Tuning a helical minibinder against a hemerythrin-like protein

The target was a hemerythrin-like domain-containing protein from Paenibacillus, possibly one domain of it: MTTKANLQLSLGRLRDDHSKLREAAARAFRLADAVKNCPEAIDWTRIRQVEQCAAELGTELVRHGKWEDEELFPLLTELFPIERHPDLPTSLWMLEKAHQTADQCYRAYVHDMQAYCELRDEQLLRLGMTELIHVCRLVRRQLEEETELLIPMCELRTSM

The starting design was a 91-residue minibinder: MSERERIKAIVERALEREGLEDLPPEVKGVIVYHLLLLKDVFELSDEELEKIAEKALEIYGPEMTPEIAWELFEQILFGGGDGLYRNWLKD

The predicted pose of the binder on its target:
Amino acid sequence: MTTKANLQLSLGRLRDDHSKLREAAARAFRLADAVKNCPEAIDWTRIRQVEQCAAELGTELVRHGKWEDEELFPLLTELFPIERHPDLPTSLWMLEKAHQTADQCYRAYVHDMQAYCELRDEQLLRLGMTELIHVCRLVRRQLEEETELLIPMCELRTSM
Amino acid sequence: MSERERIKAIVERALEREGLEDLPPEVKGVIVYHLLLLKDVFELSDEELEKIAEKALEIYGPEMTPEIAWELFEQILFGGGDGLYRNWLKD
């Protein structure tokens, strides 16, 4: 498969992953915000909805980050030599670190929600919803950074 | 002026006040990213973000690397049960 074909596939996947992540984060945010602001109206149906949306977001986040770290970023490093793109290695390093930050926050959410389900402490529910809201905001920031850096790079090489 | 351009201006002002305009662009990039993130996550004002930038630069000064900046800002984001960055804003 040619270098241009490899970048075309990567651009397609970036756009697809970004669309899925934006939608998943938006759904998780709306549900978490509603629970956080109106805890007295919460039942298990609402909590399951939040956890289901959060799990979808977490799954897509891990899948996307792993693909970027293991496949896309190595490809870009080969195609955009440091001699002509001296800022690229640091920029990719920052995106890899951002993946780790979002994952860390998501794991904190999962941990605190497990504790909530065991202890039924409403403060743990509030903490978990706050953490999930933070995950959603971290994801949106990550996608903005990727849009500014990665999409132009893939478009430039595919149009050549 | 876009949000990113405002945050870049905040970082440049903090660098000027600390005499650190010569820090590598990659360090500046890490700081800009984290101020954008802190603004998103904690809904901080531009004034609060500038104080945080100044404090971060005071701690490490010319020794700041991208890795050090990242570790410091992660401590600001996740660390300190007592709200480390809130103590900085009270100064």

The site lay along the target's helices. It ran from Thr90, Trp93 and Met94, past Lys97, Ala98 and Thr101, to a neighboring stretch where His134 and Leu138 sat among the charged Arg137, Arg141, Glu145 and Glu148. The binder faced it mainly with helices 2 and 4. Below, residues numbered up to 78 are the binder's, and higher numbers are the target's.

Every structure and outcome here was computed, with no laboratory measurement behind it. Each variant was built on the current lead, initially the starting design, and compared with it.

The first variant combined Pro66→Trp and Leu77→Glu in helix 4. Pro66 had rested on the target's Trp93, while Leu77 grazed Thr101 and Leu138. The result was a large predicted loss. The complex could not be modelled with confidence, leaving no new contacts to read. Added bulk beside Trp93 or a charge near greasy Leu138 could have been responsible.

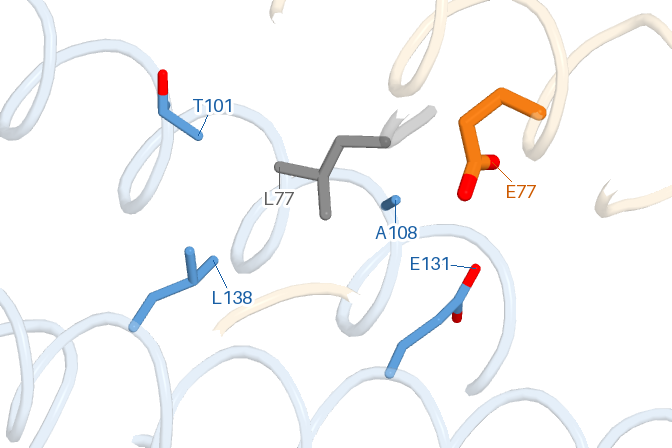
Leu77→Glu laid onto the earlier pose near Thr101, Ala108, Glu131 and Leu138, with the old side chain gray, the new one orange and target residues blue. The close-ups each come from a single predicted structure, whose polar contacts are dashed; a bond that most other predictions lack is treated as absent in the text.

Next came Glu43→Arg and Trp70→Met. Glu43, in a loop, had formed a salt bridge with the target's Arg137, and Trp70 in helix 4 had covered Trp93, Met94, Lys97 and Ala98. This variant ranked lower. Arg43 put positive charge against Arg137, Met70 fell short of Ala98, and Glu74 lost its hydrogen bond to Thr101. Repulsion and reduced coverage were both plausible causes.

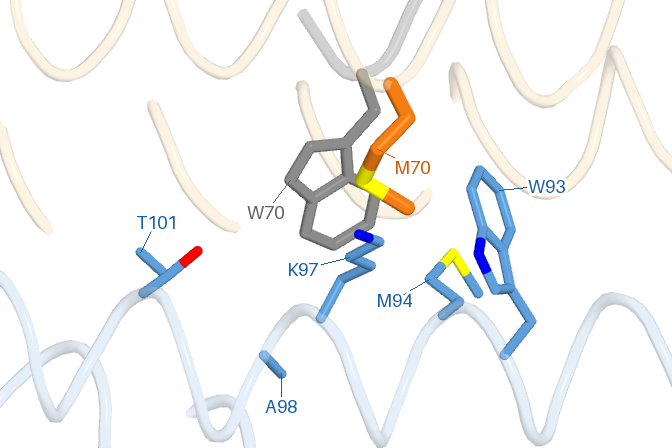
Trp70→Met with the target's Trp93, Met94, Lys97, Ala98 and Thr101.

Glu43→Leu changed the same salt-bridging residue, alongside Phe78→Tyr in helix 4, where the ring had lain against Thr101, Gln104 and Cys105. The ranking held about level. Leu43 made no lasting contact, while Tyr78 kept Thr101 and Cys105 and hydrogen-bonded to the Thr101 backbone. Either the bridge was dispensable or the new bond made up for it.

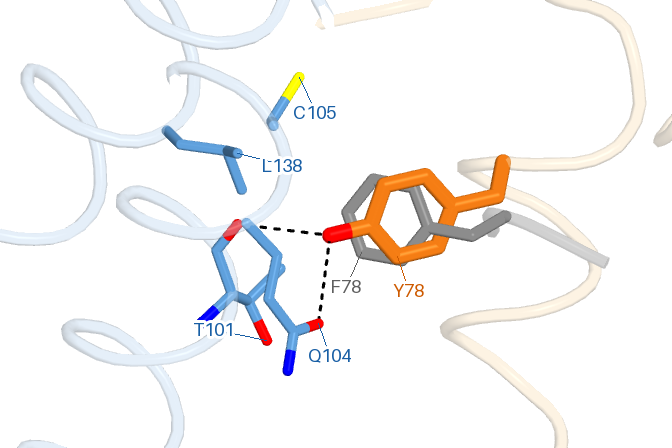
Phe78→Tyr with the target's Thr101, Gln104, Cys105 and Leu138.

Tyr33→Phe and Phe78→Trp exchanged aromatic rings. Tyr33, in helix 2, had touched Met94, Arg141 and Glu145, and Phe78 had sat by Thr101, Gln104 and Cys105. The prediction was essentially unchanged. Phe33 traded Arg141 for Ala98, and Trp78 kept only Thr101. The tyrosine hydroxyl appeared unnecessary, and position 78 seemed tolerant of different rings.

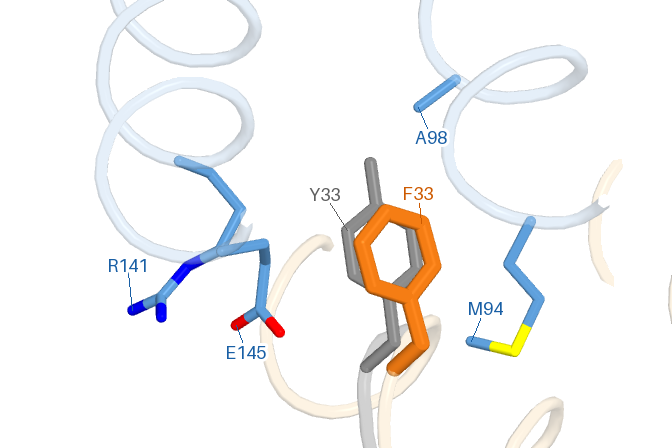
Tyr33→Phe with the target's Met94, Ala98, Arg141 and Glu145.

In helix 1, Glu3→Thr and Arg4→Asn replaced charges with neutral side chains. Glu3 had paired with the target's Arg141, and Arg4 with Glu145 and Glu148, although it also sat near the like-charged Arg141. This variant ranked about the same. Neither new residue held on to the target, suggesting that these bridges added little overall, as is common when water competes for charged groups.

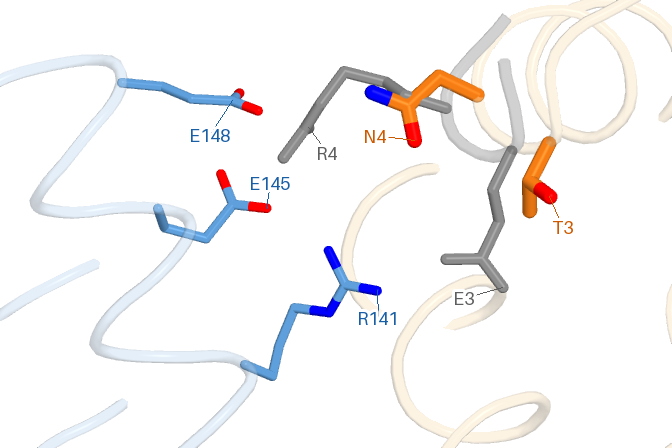
Arg4→Asn and Glu3→Thr with the target's Arg141, Glu145 and Glu148.

Tyr33→Asp and Glu43→Pro removed the ring lying on Met94, Arg141 and Glu145, and the loop's link to Arg137. The variant ranked far lower, and no reliable complex emerged. Aspartate would have put a short, negative side chain near Met94 and Glu145, while proline might have distorted the loop.

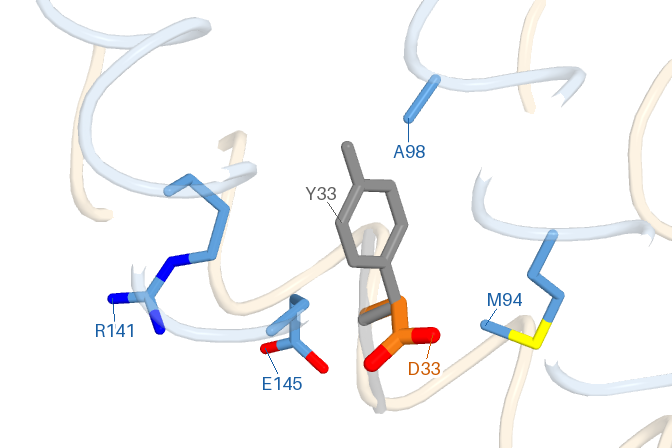
Tyr33→Asp laid onto the earlier pose, with the target's Met94, Ala98, Arg141 and Glu145.

Leu37→Met was paired with Met64→Leu. Leu37, in helix 2, had pressed against Leu138 and Arg141, whereas Met64 sat in a loop without steady target contact. The pair brought a predicted gain and became the current lead. Met37 only brushed those target residues and Leu64 stayed clear, but Val41 now reached Leu138, Glu43 leaned on Arg137, and Trp70 hydrogen-bonded to Thr101. The benefit may have come indirectly, from the binder settling differently.

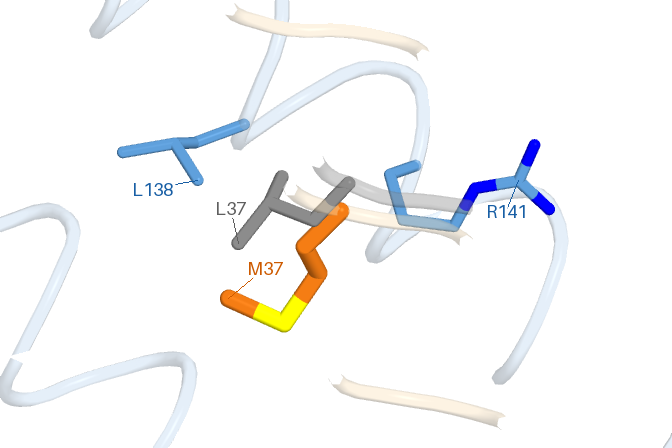
Leu37→Met with the target's Leu138 and Arg141.

Val30→Ala and Leu36→Ile followed, both in helix 2. Val30 had contacted the target's Met94, and Leu36 its Arg141. A large predicted loss resulted. Ile36 still met Arg141, but Ala30 hardly reached Met94. Trp70 also lost Met94, and Tyr33 lost Arg141. Thinner packing around Met94 was a likely cause, though isoleucine's branching close to the backbone might also have disturbed the helix.

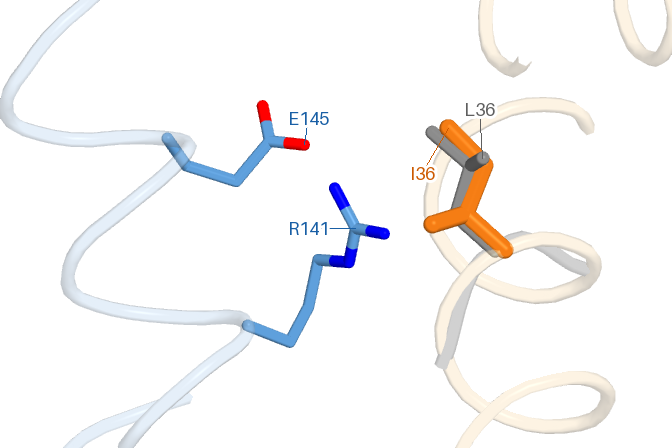
Leu36→Ile with the target's Arg141 and Glu145.

Glu3→Asp shortened the acid that bridged to Arg141, and Phe42→Leu replaced a helix 2 ring that by then only skimmed His134. This combination ranked lower. Asp3 scarcely touched Arg141, Leu42 left the target, and the binder's Lys39 came near the like-charged Arg141. Since losing the Glu3 bridge had been tolerated earlier, the missing ring or the new repulsion seemed likelier explanations.

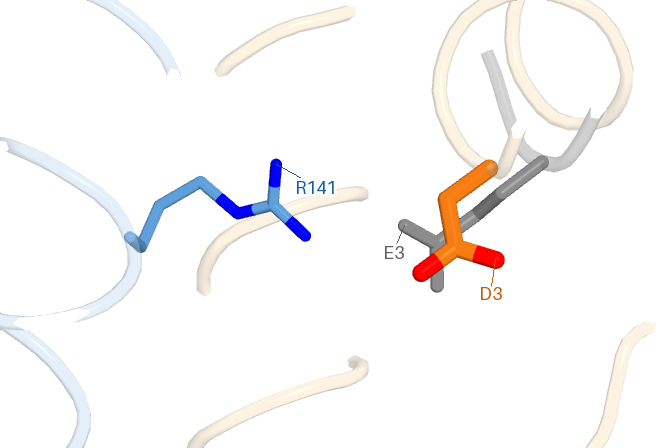
Glu3→Asp with the target's Arg141.

Another variant joined Glu3→Val with Leu77→Val, altering the partner of Arg141 and the leucine in faint contact with Thr101 and Leu138. It ranked higher and took over as the current lead. Neither valine touched the target steadily. Met37 now packed against Leu138 and Val41 against Arg137, while Glu43's packing on Arg137, Glu67's on Trp93 and the Trp70 hydrogen bond faded. Closer seating of helix 2 might have helped, but the contacts did not clearly explain the gain.

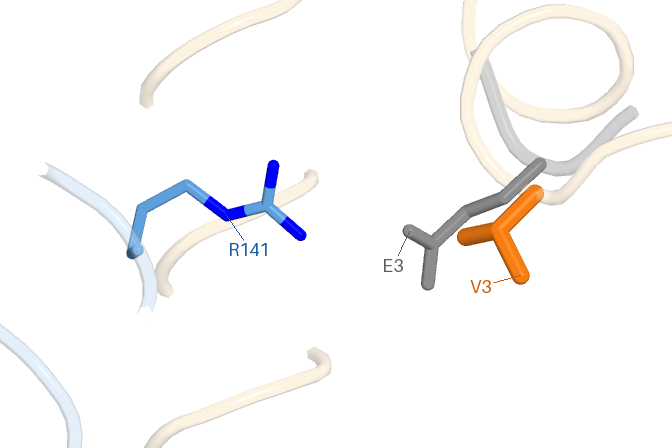
Glu3→Val with the target's Arg141.

Tyr33→Met and Phe73→Asn each removed a ring. Tyr33 had spanned Met94, Arg141 and Glu145, while Phe73 in helix 4 had no stable target contact. The predicted loss was large. Met33 retained Arg141 and Glu145 but missed Met94, and Asn73 stayed off the target. A flexible chain may have filled the space poorly, or polar asparagine may have weakened the binder's own packing.

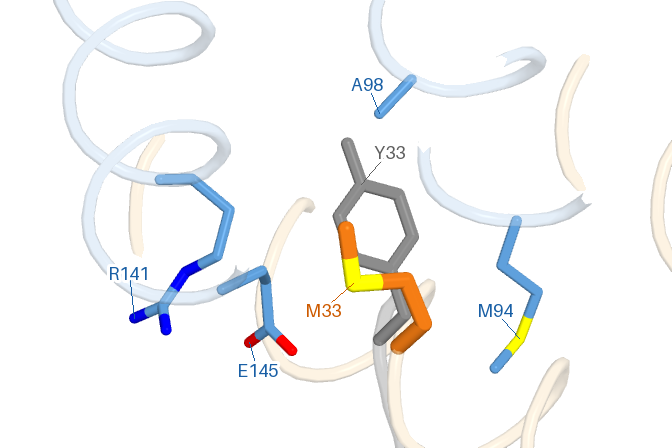
Tyr33→Met with the target's Met94, Ala98, Arg141 and Glu145.

Glu26→Gln, in helix 2, changed a residue resting on Thr90, and Glu67→Val, in helix 4, changed one that just brushed Trp93. The variant ranked below the current lead. Gln26 kept Thr90 and added a hydrogen bond to Asp87, and Val67 packed against Trp93. These added contacts did not account for the decline.

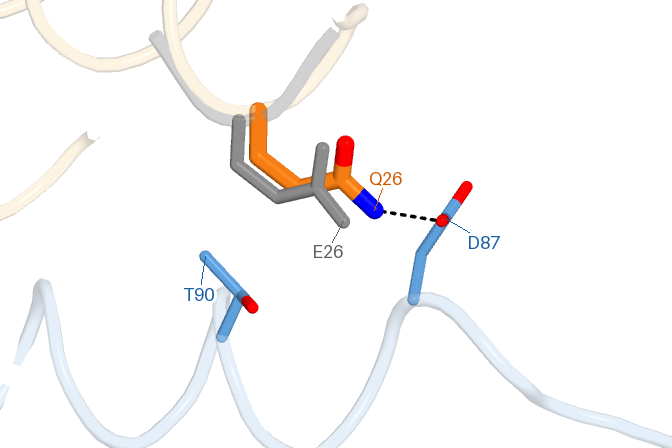
Glu26→Gln with the target's Asp87 and Thr90.

Leu49→Val in helix 3 and Thr65→Met in a loop involved residues with no persistent target contact. Together they ranked much lower. The replacements also stayed off the target, while Phe78 lost Thr101, Val30 gained Trp93, and Glu67 bridged to Lys97. The direct contacts offered little explanation. Altered packing within the binder, or a disturbed start to helix 4, might have been to blame.

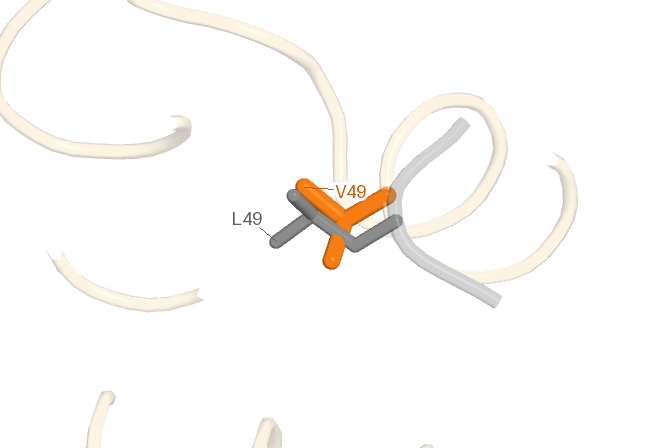
Leu49→Val, with no target residue near enough to be drawn.

Asp40→Val and Glu74→Gln neutralized acids. Asp40 in helix 2 had formed a salt bridge with Arg141, and Glu74 in helix 4 had both packed against and hydrogen-bonded to Thr101. The outcome was a predicted loss. Gln74 preserved the hydrogen bond, but Val40 merely grazed Arg137. Tyr33 also lost Glu145, and Trp70 lost Ala98. Leaving Arg141 without its acidic partner was a plausible cost.

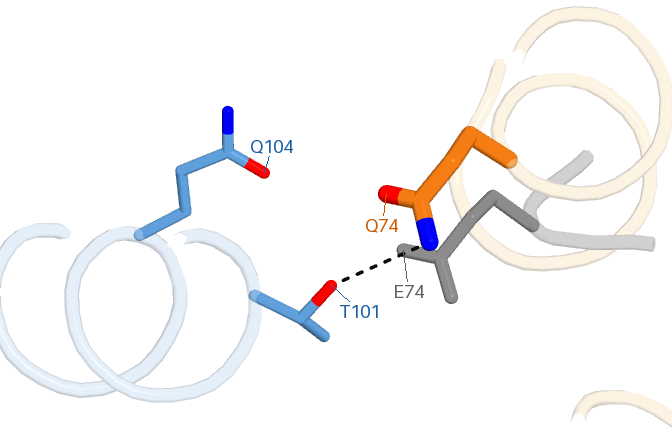
Glu74→Gln with the target's Thr101 and Gln104.

Val41→Thr came with Pro66→Val. Val41, at the end of helix 2, had nestled against His134, Arg137 and Leu138, its backbone hydrogen-bonding to Arg137, and Pro66 had lain on Trp93. This pair ranked lower. Val66 kept Trp93, but Thr41 retained only packing against Arg137, and the neighboring Phe42 contact and Glu43 bridge disappeared. Threonine resembles valine in shape, so its hydroxyl may have been a poor match for this patch.

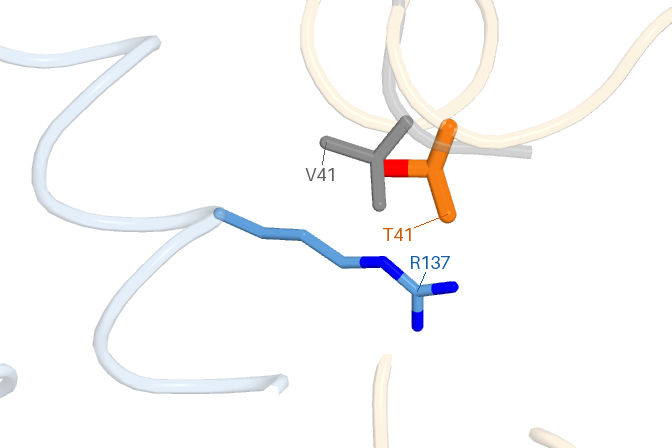
Val41→Thr beside the target's Arg137, with the old binder laid onto the new pose.

Arg4→Glu reversed a charge that paired with Glu145 and sat near Arg141, while Glu74→Gly removed the side chain holding Thr101. The ranking dropped sharply. Neither replacement engaged the target. Since asparagine had been tolerated at position 4, the lost bridge was probably not the main cause. Glu4 might have been repelled by the target's glutamates, and glycine both gave up Thr101 and tends to loosen helices.

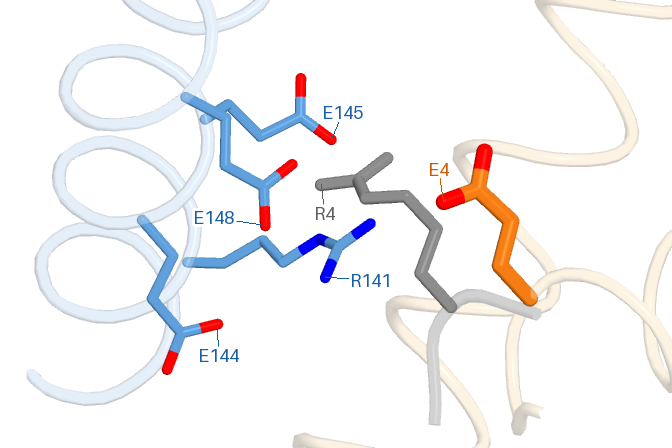
Arg4→Glu with the target's Arg141, Glu144, Glu145 and Glu148.

Tyr33→Ala and Phe42→Trp shrank the residue covering Met94, Arg141 and Glu145 and enlarged the one against His134. They produced a large predicted loss. Trp42 still met His134, but Ala33 was left with only a faint touch on Met94, and Val41 lost its packing against Arg137. A gap where the Tyr33 ring had been seemed the likeliest reason, although tryptophan's bulk could have contributed.

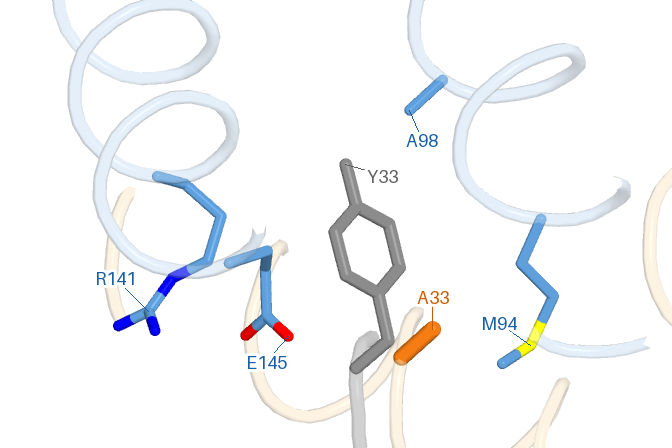
Tyr33→Ala with the target's Met94, Ala98, Arg141 and Glu145.

The best design overall carried Glu3→Val, Leu37→Met, Met64→Leu and Leu77→Val. It ranked far higher than the start, with a confidently predicted interface, although Met37 was the only new residue in steady contact with the target.

Its sequence was: MSVRERIKAIVERALEREGLEDLPPEVKGVIVYHLLMLKDVFELSDEELEKIAEKALEIYGPELTPEIAWELFEQIVFGGGDGLYRNWLKD

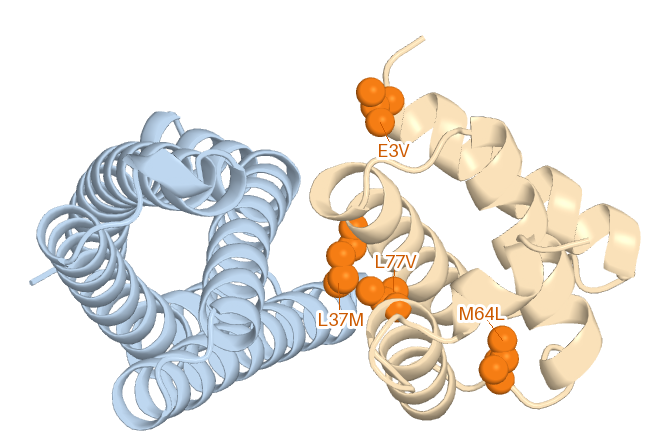
The whole final complex, with the target pale blue, the binder pale orange and the side chains that differ from the start as orange spheres.

Because substitutions always came in pairs, the preference at any single position remains an inference. The predictions favored nonpolar cover around the target's Met94, with valine at binder position 30, tyrosine or phenylalanine at 33, and tryptophan at 70, helped by Pro66 against Trp93. Around His134, Arg137 and Leu138, they favored Met37, a nonpolar Val41 and Phe42. The polar contacts to keep were Asp40 with Arg141 and Glu74 with Thr101. The salt bridges from positions 3, 4 and 43 looked more dispensable, and position 78 accepted each aromatic ring tried.

The changes to avoid, by these predictions, were losing the ring at 33, trimming 30 or 70, making 41 polar, putting glycine at 74, and placing like charges near the target's Arg137 or its glutamates. Residues away from the interface, such as Leu49, Thr65 and Phe73, also deserved care, and extra contacts alone did not ensure a higher rank.